Designing an antibody against a DUF2716 protein

The target was a DUF2716 domain-containing protein from Streptomycetaceae. Its site combined a hydrophobic helix face, neighbouring strands, and loops bearing tryptophan and arginine.

Target sequence: MGEPRRPEESPLFAPFAELVRVAHAEPLLRQLYPWTGMWELHFSRCTEIRHTWDIPYIGTLGDGRYCVEGPCRTSPRIAETDNAQAAVTIVIDHLPPHCGPAFIGNAEELAAYERAQDSR

Starting antibody Fv: VH: EVQLVQSGAEVKKPGASVKVSCKASGYTFDYFFSHWVRQAPGQGLEWIGGIDLFFDKPYYRRKFQGRVTMTADTSTSTVYMELSSLRSEDTAVYYCAREGEGEPGSPAGLDYWGQGTLVTVSS VL: DVQVTQSPSSLSASVGDRVTITCRSSQSLDDERGYNVFSWYLHKPGKAPQLLIYDISNRASGVPDRFSGSGSGTDFTLTISSLQPEDFATYYCLQDLDHLITFGQGTKVEIK

Co-folded model of the target and the binder:
């Protein structure tokens, strides 16, 4: 559970921390590489920058609610939810096929690896 | 008031290591991304790497992979950068900077910087 | 790897002049797959860099109206509409892509 809001703390911090806690409870998401920006929780299929951008991400709405967005910045919003578990469930339902543990490397290296596997 | 205060100047010999500290105050330390940037004499600004303070996960420019370590101590709101195997071309002023979250009062950019730490590497 | 090319490398101008500095990135900000931010900084000898413009065109707090930013795609411009004596500095652009930071080479602005 979150701590009381400190005077300098953004109102988005407690909802964001709750979101991370809920996502961490999910085995399918724990195998991925989490990262953040602009109070959003993103999941990458690789460990290094640049990250992958093929999984929906979860934003905080400032009133304690969440939104599910992506995977692209211009994609229509997938959902707004009243709680973190609902948002996390939607992300899990939108994971790419055969989404496995995060690849050790960056997105370019992962793409090269995947192309080599497809060529067989 | 947001402030980033860095440790003092260092003089090092080639092959040694240096650890620069950057103490933050006035904001929610453990959410923000922190960066280290240097400027060697006569050169431009060069990004070294950054650290995601929420996940405690560093990211380094490839040039520095294997020589740099970035860490944080949330109990003192301090980030550290350690650069090993120093060479004369590592002589520079080293800056820490925070990355804002894109809200009013915290623009999406390197909005607050430390005062800089001169590291001199000479025989 | 992202490359950011800034021009000119230096310029001389008089107080009151309009100054234009440009940056070109090898990676478009139109790429919808990215946390992708473009910003401008002022740096004076002996001082920390100072954020001037964030997210292409937004002035940071306390930055005078004479500074403006514009651009899209790969091409970005910082304009100082009427150069003041305190604007002597080196100016840098920065592209932030998923927290990967790339600076332009810098433009030194000197007053005649």

All structures and binding effects described here came from a predictive model, not from experiments. Numbering is sequential along each chain, and residues not marked heavy-chain or light-chain belong to the target. Each candidate was made from, and compared with, the best design so far, called the working design.

1. Light-chain E32N+G34W changed a glutamate that touched C72 and T74 and a glycine whose backbone hydrogen-bonded to R73. The candidate scored below the starting design and was set aside. The asparagine kept the glutamate's hydrogen bonds but lost C72, while the tryptophan lay against R50 and W53 without the glycine's bond. A looser hold on the R73 loop may have outweighed the added packing.

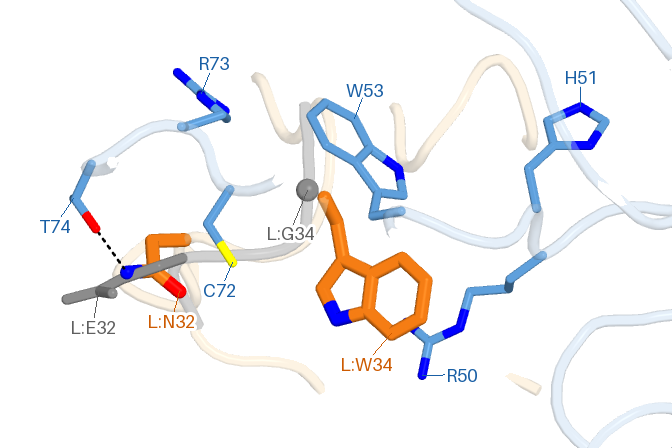
Light-chain E32N+G34W near R50, W53 and R73, with old side chains gray, new ones orange and target residues blue. In every panel, a dashed line is a polar contact in that particular model; the text counts only contacts that most of the models share.

2. Heavy-chain K57E+E101V came with light-chain E32G. The lysine had rested on target Y33, the heavy-chain glutamate had hydrogen-bonded to W39, and the light-chain glutamate had held C72 through T74. Predicted binding was far worse. The new glutamate bonded to target Y33, but valine only packed against W39, and glycine retained just a backbone bond to R73. Losing the hydrogen bonds to W39 and T74 was a plausible cost.

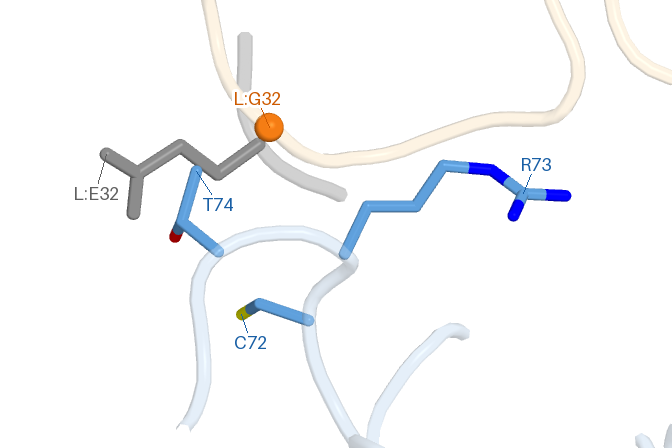
Light-chain E32G beside C72, R73 and T74.

3. Heavy-chain F55E+Y59A replaced a phenylalanine nestled among V20, P34, W35, T36 and L41, and a tyrosine touching target Y33, I49 and H51. The pair was predicted to be very damaging. The model could not place the antibody reliably, so no new contacts could be read. Putting a charge in a largely hydrophobic patch while removing two rings probably disrupted the packing.

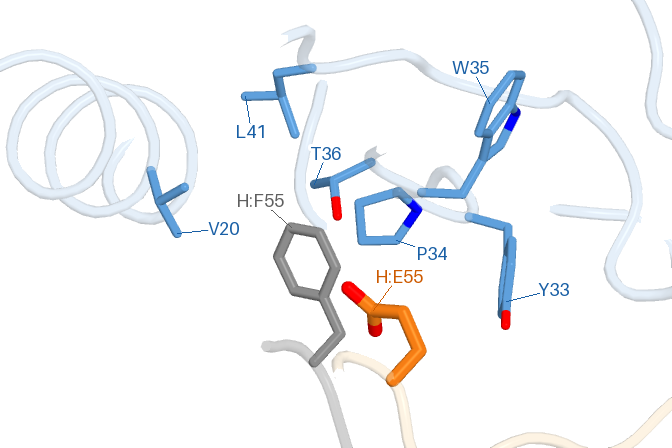
Heavy-chain F55E with V20, P34, W35, T36 and L41.

4. Light-chain G34Y+H99W altered the glycine bonded to R73 and a histidine that lay against W35 and hydrogen-bonded to the T36 backbone. By the model, this candidate was much less likely to bind. Tyrosine met R50 and tryptophan met I49 instead, and light-chain D98 lost its salt bridge to R50. The larger rings may not have fitted where the original residues sat.

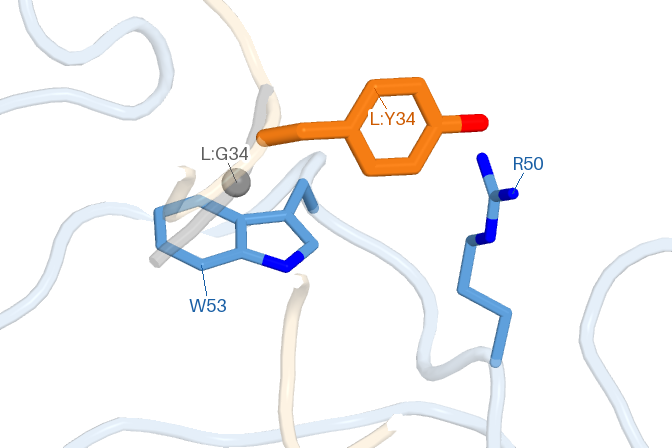
Light-chain G34Y near R50 and W53.

5. Light-chain E32M+H99Y exchanged the glutamate on the R73 loop and the histidine against W35 and T36. These changes were expected to hurt greatly, leaving the starting design as the working design. No dependable binding geometry emerged, so contacts could not explain the result, although methionine lacks glutamate's charge and tyrosine needs more room than histidine.

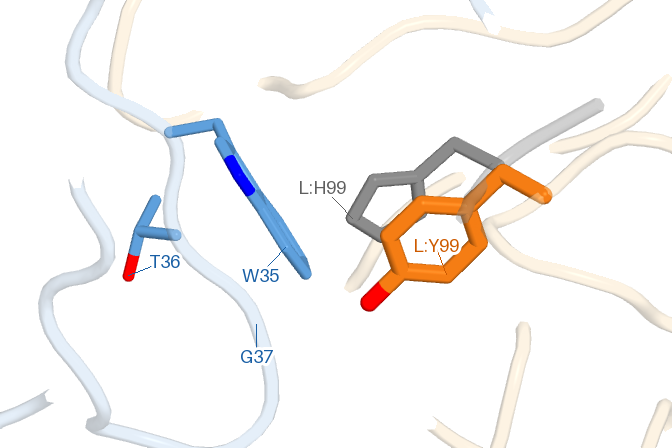
Light-chain H99Y beside W35, T36 and G37.

6. Heavy-chain S34M was combined with light-chain Q27Y+E32D. Of the old residues, only the glutamate had touched the target consistently, at C72 through T74. The candidate scored above the working design and replaced it. Aspartate preserved those contacts, the new tyrosine hydrogen-bonded to R50, and methionine made no lasting contact. Light-chain Y35 also gained E40 and R73. Keeping an acid beside an arginine-bearing loop while adding contacts nearby probably helped, though no single change could be credited.

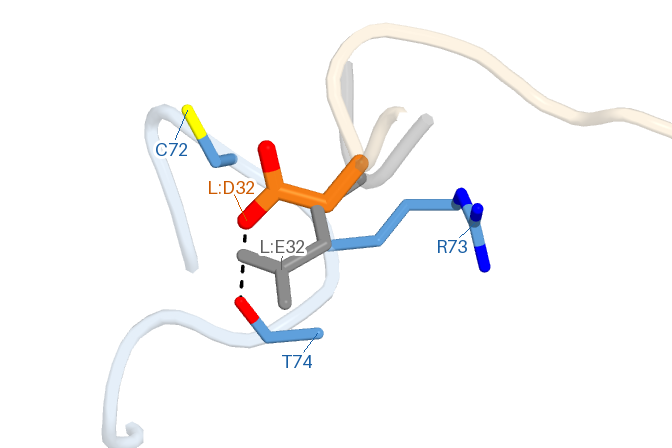
Light-chain E32D with C72, R73 and T74.

7. Heavy-chain D30T+K57E+S106Q changed an aspartate that paired with R6 and touched F13, the lysine on target Y33, and a serine with no regular partner. The result was predicted to bind worse and was dropped. The new residues only grazed target F13, Y33 and M38, respectively. Heavy-chain R62 gained salt bridges to E48 and E109, which apparently did not make up for the lost R6 pairing and thinner packing.

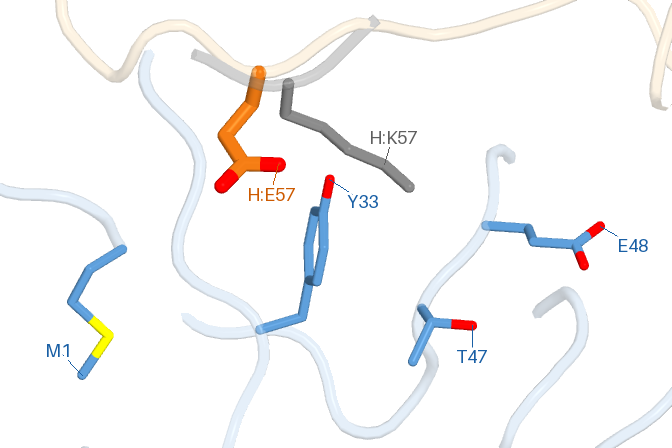
Heavy-chain K57E near target Y33, T47 and E48.

8. Light-chain L29T+Y35N+D98E replaced a leucine that brushed R73, a tyrosine spanning M38, E40, W53 and R73, and an aspartate engaging W35, R50 and W53. This candidate scored far below the working design. Threonine made no steady contact, asparagine bonded to R73 but gave up M38 and E40, and glutamate gained a bond to H51 but lacked the R50 salt bridge. Losing the tyrosine's broad surface and lengthening the acid could both have contributed.

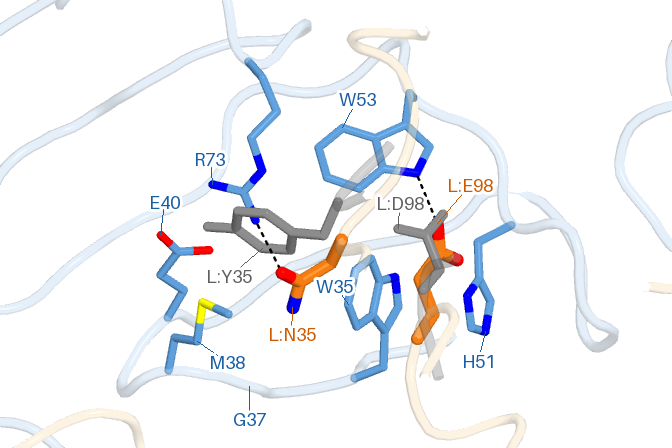
Light-chain Y35N+D98E among W35, M38, E40, H51, W53 and R73.

9. Heavy-chain F33Y+S106Q accompanied light-chain R33D. Neither heavy-chain residue had a steady target partner, while the arginine lay on W53 and bonded to R50 through its backbone. The combination was predicted to be advantageous and was carried forward. In a shifted pose, the tyrosine packed against T36 and G37 and bonded to the T36 backbone, and the glutamine bonded to R73. The aspartate touched W53 and C72 and formed a backbone bond with R73. The added hydroxyl probably gave the ring a polar anchor, and an acid may have suited the nearby target arginines better than another positive charge.

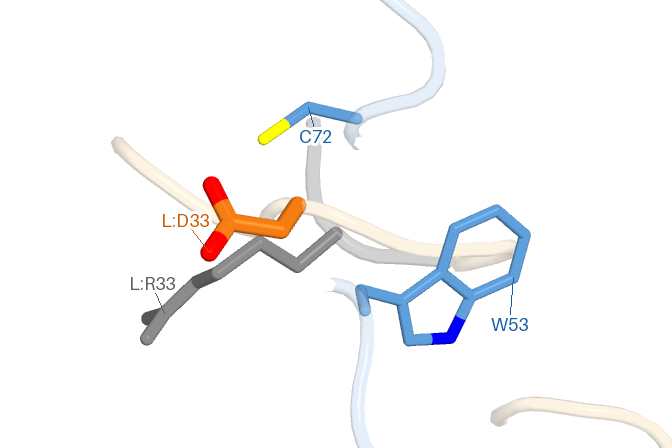
Light-chain R33D beside W53 and C72.

10. Heavy-chain F55L+K57E changed the phenylalanine in the patch around P34 and a lysine that by then only skimmed target Y33 and P34. Predicted to bind better, this became the working design. Leucine kept P34, W35 and T36 but released V20 and L41, and the glutamate had no lasting contact. Heavy-chain D52 gained packing on T36, heavy-chain F54 reached A17, and the heavy-chain G26 backbone bonded to E8. A smaller, still hydrophobic side chain may have let its neighbours settle closer, though its effect was not isolated.

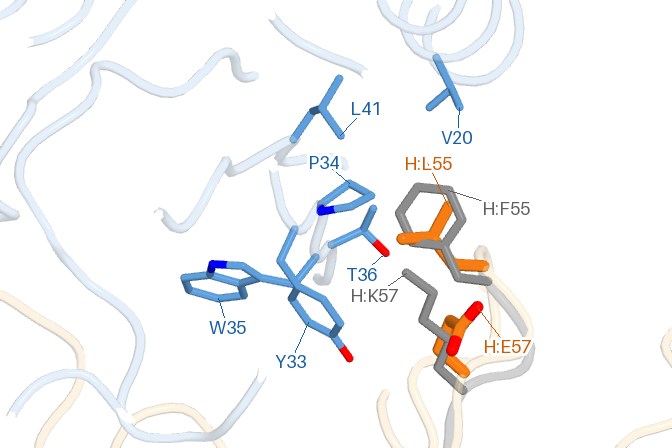
Heavy-chain F55L+K57E with target V20, Y33, P34, W35 and T36.

11. Light-chain D98E+H99I altered the aspartate, now hydrogen-bonded to W53 and the H51 backbone, and the histidine on W35. The model made binding much less likely. Glutamate kept W53 and paired with R50 but lost H51, while isoleucine touched I49 in place of W35. The new salt bridge seemed a poor exchange for the original fit.

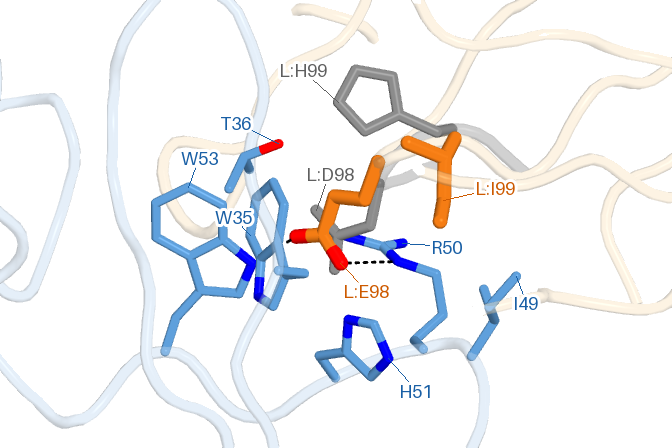
Light-chain D98E+H99I among W35, I49, R50, H51 and W53.

12. Heavy-chain Y33S+F54Y was joined by light-chain G34Y. The old tyrosine held T36 and G37, the phenylalanine covered F13, F16, A17, V20 and W39, and the glycine lightly touched W53 and R73. The set was expected to hurt badly. The antibody moved, with serine out of steady contact, heavy-chain Y54 keeping only F16 and V20, and light-chain Y34 resting on W53. Likely costs were the missing T36 anchor, a hydroxyl on the hydrophobic helix face, and bulk again replacing the glycine.

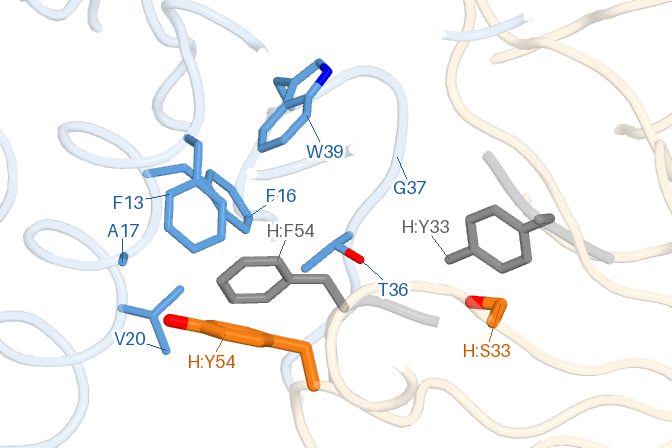
Heavy-chain Y33S+F54Y near F13, F16, V20, T36 and W39.

13. Heavy-chain T28L and light-chain D33Y+D98I replaced a threonine on W39 and two aspartates, one bonded through its backbone to R73, the other bonded to H51 and W53. The candidate was predicted to bind far worse. The pose changed and leucine lost W39. Tyrosine packed against W53, P71 and C72, and isoleucine against W35, R50 and W53, but neither formed hydrogen bonds. Packing alone apparently could not replace polar interactions here.

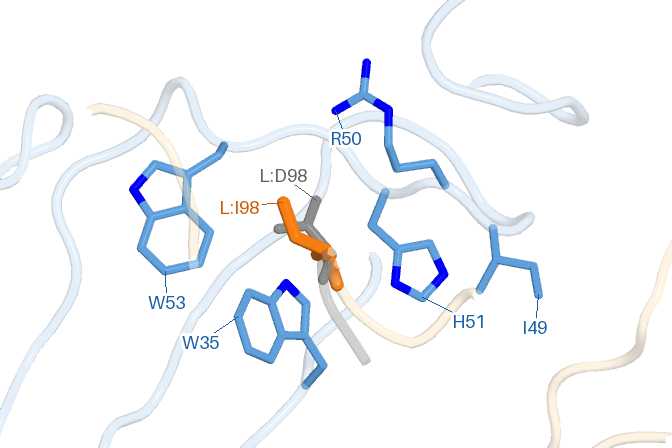
Light-chain D98I with W35, R50, H51 and W53.

14. Heavy-chain Y27F+T28H came with light-chain D98W, changing a tyrosine that brushed P7 and E8, the threonine on W39, and the aspartate bonded to H51 and W53. It scored far below the working design. In an altered pose, phenylalanine had no regular partner, and histidine met R6, E9 and F13. Tryptophan spread over W35, I49, R50, H51 and W53 without the aspartate's hydrogen bonds. Its bulk may have helped displace the antibody, which also lost backbone bonds involving E8 and M38.

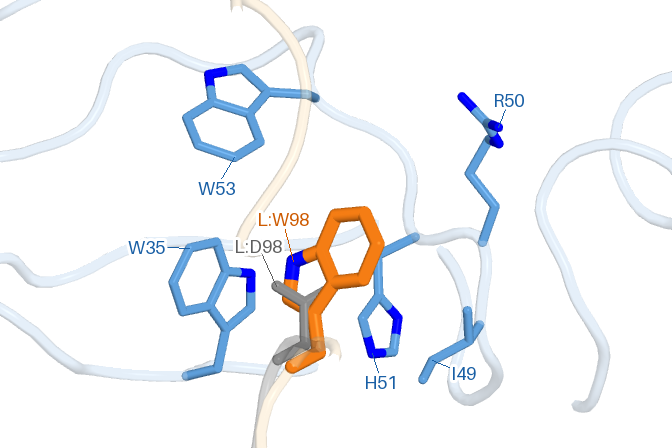
Light-chain D98W near W35, R50, H51 and W53, with the old binder laid onto the new pose.

Candidate 10 was the best overall, scoring far above the start with a confidently predicted interface. It carried heavy-chain F33Y+S34M+F55L+K57E+S106Q and light-chain Q27Y+E32D+R33D.

Final sequence: VH: EVQLVQSGAEVKKPGASVKVSCKASGYTFDYFYMHWVRQAPGQGLEWIGGIDLFLDEPYYRRKFQGRVTMTADTSTSTVYMELSSLRSEDTAVYYCAREGEGEPGQPAGLDYWGQGTLVTVSS VL: DVQVTQSPSSLSASVGDRVTITCRSSYSLDDDDGYNVFSWYLHKPGKAPQLLIYDISNRASGVPDRFSGSGSGTDFTLTISSLQPEDFATYYCLQDLDHLITFGQGTKVEIK

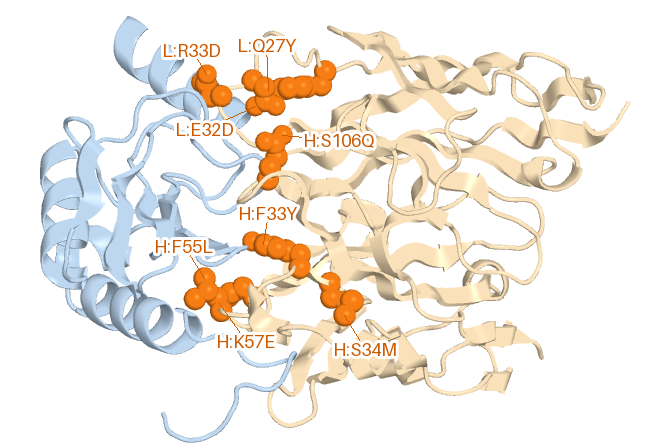
The final complex, with the target pale blue, the binder pale orange and side chains that differ from the start as orange spheres.

On the heavy chain, the predictions favored hydrophobic packing secured by hydrogen bonds. Heavy-chain F54 covered the helix, and heavy-chain L55 lay along P34 through T36. Heavy-chain Y33 and D52 bonded to T36, while heavy-chain T28, D30 and Y31 gathered around W39.

On the light chain, they favored tyrosines and short acids facing the target's arginines and tryptophans: light-chain Y27 at R50, light-chain Y35 between E40 and R73, and aspartates at light-chain positions 32 and 33, although the first ended without steady contact. Light-chain D98 supplied hydrogen bonds to H51 and W53, and light-chain H99 a compact ring against W35.

The predictions disfavored a charge at heavy-chain position 55, large rings at light-chain position 34, and every tested replacement of light-chain D98 or H99. Because changes always came in groups, these preferences remained inferences, but larger side chains repeatedly fared poorly when their new contacts came at the cost of existing hydrogen bonds.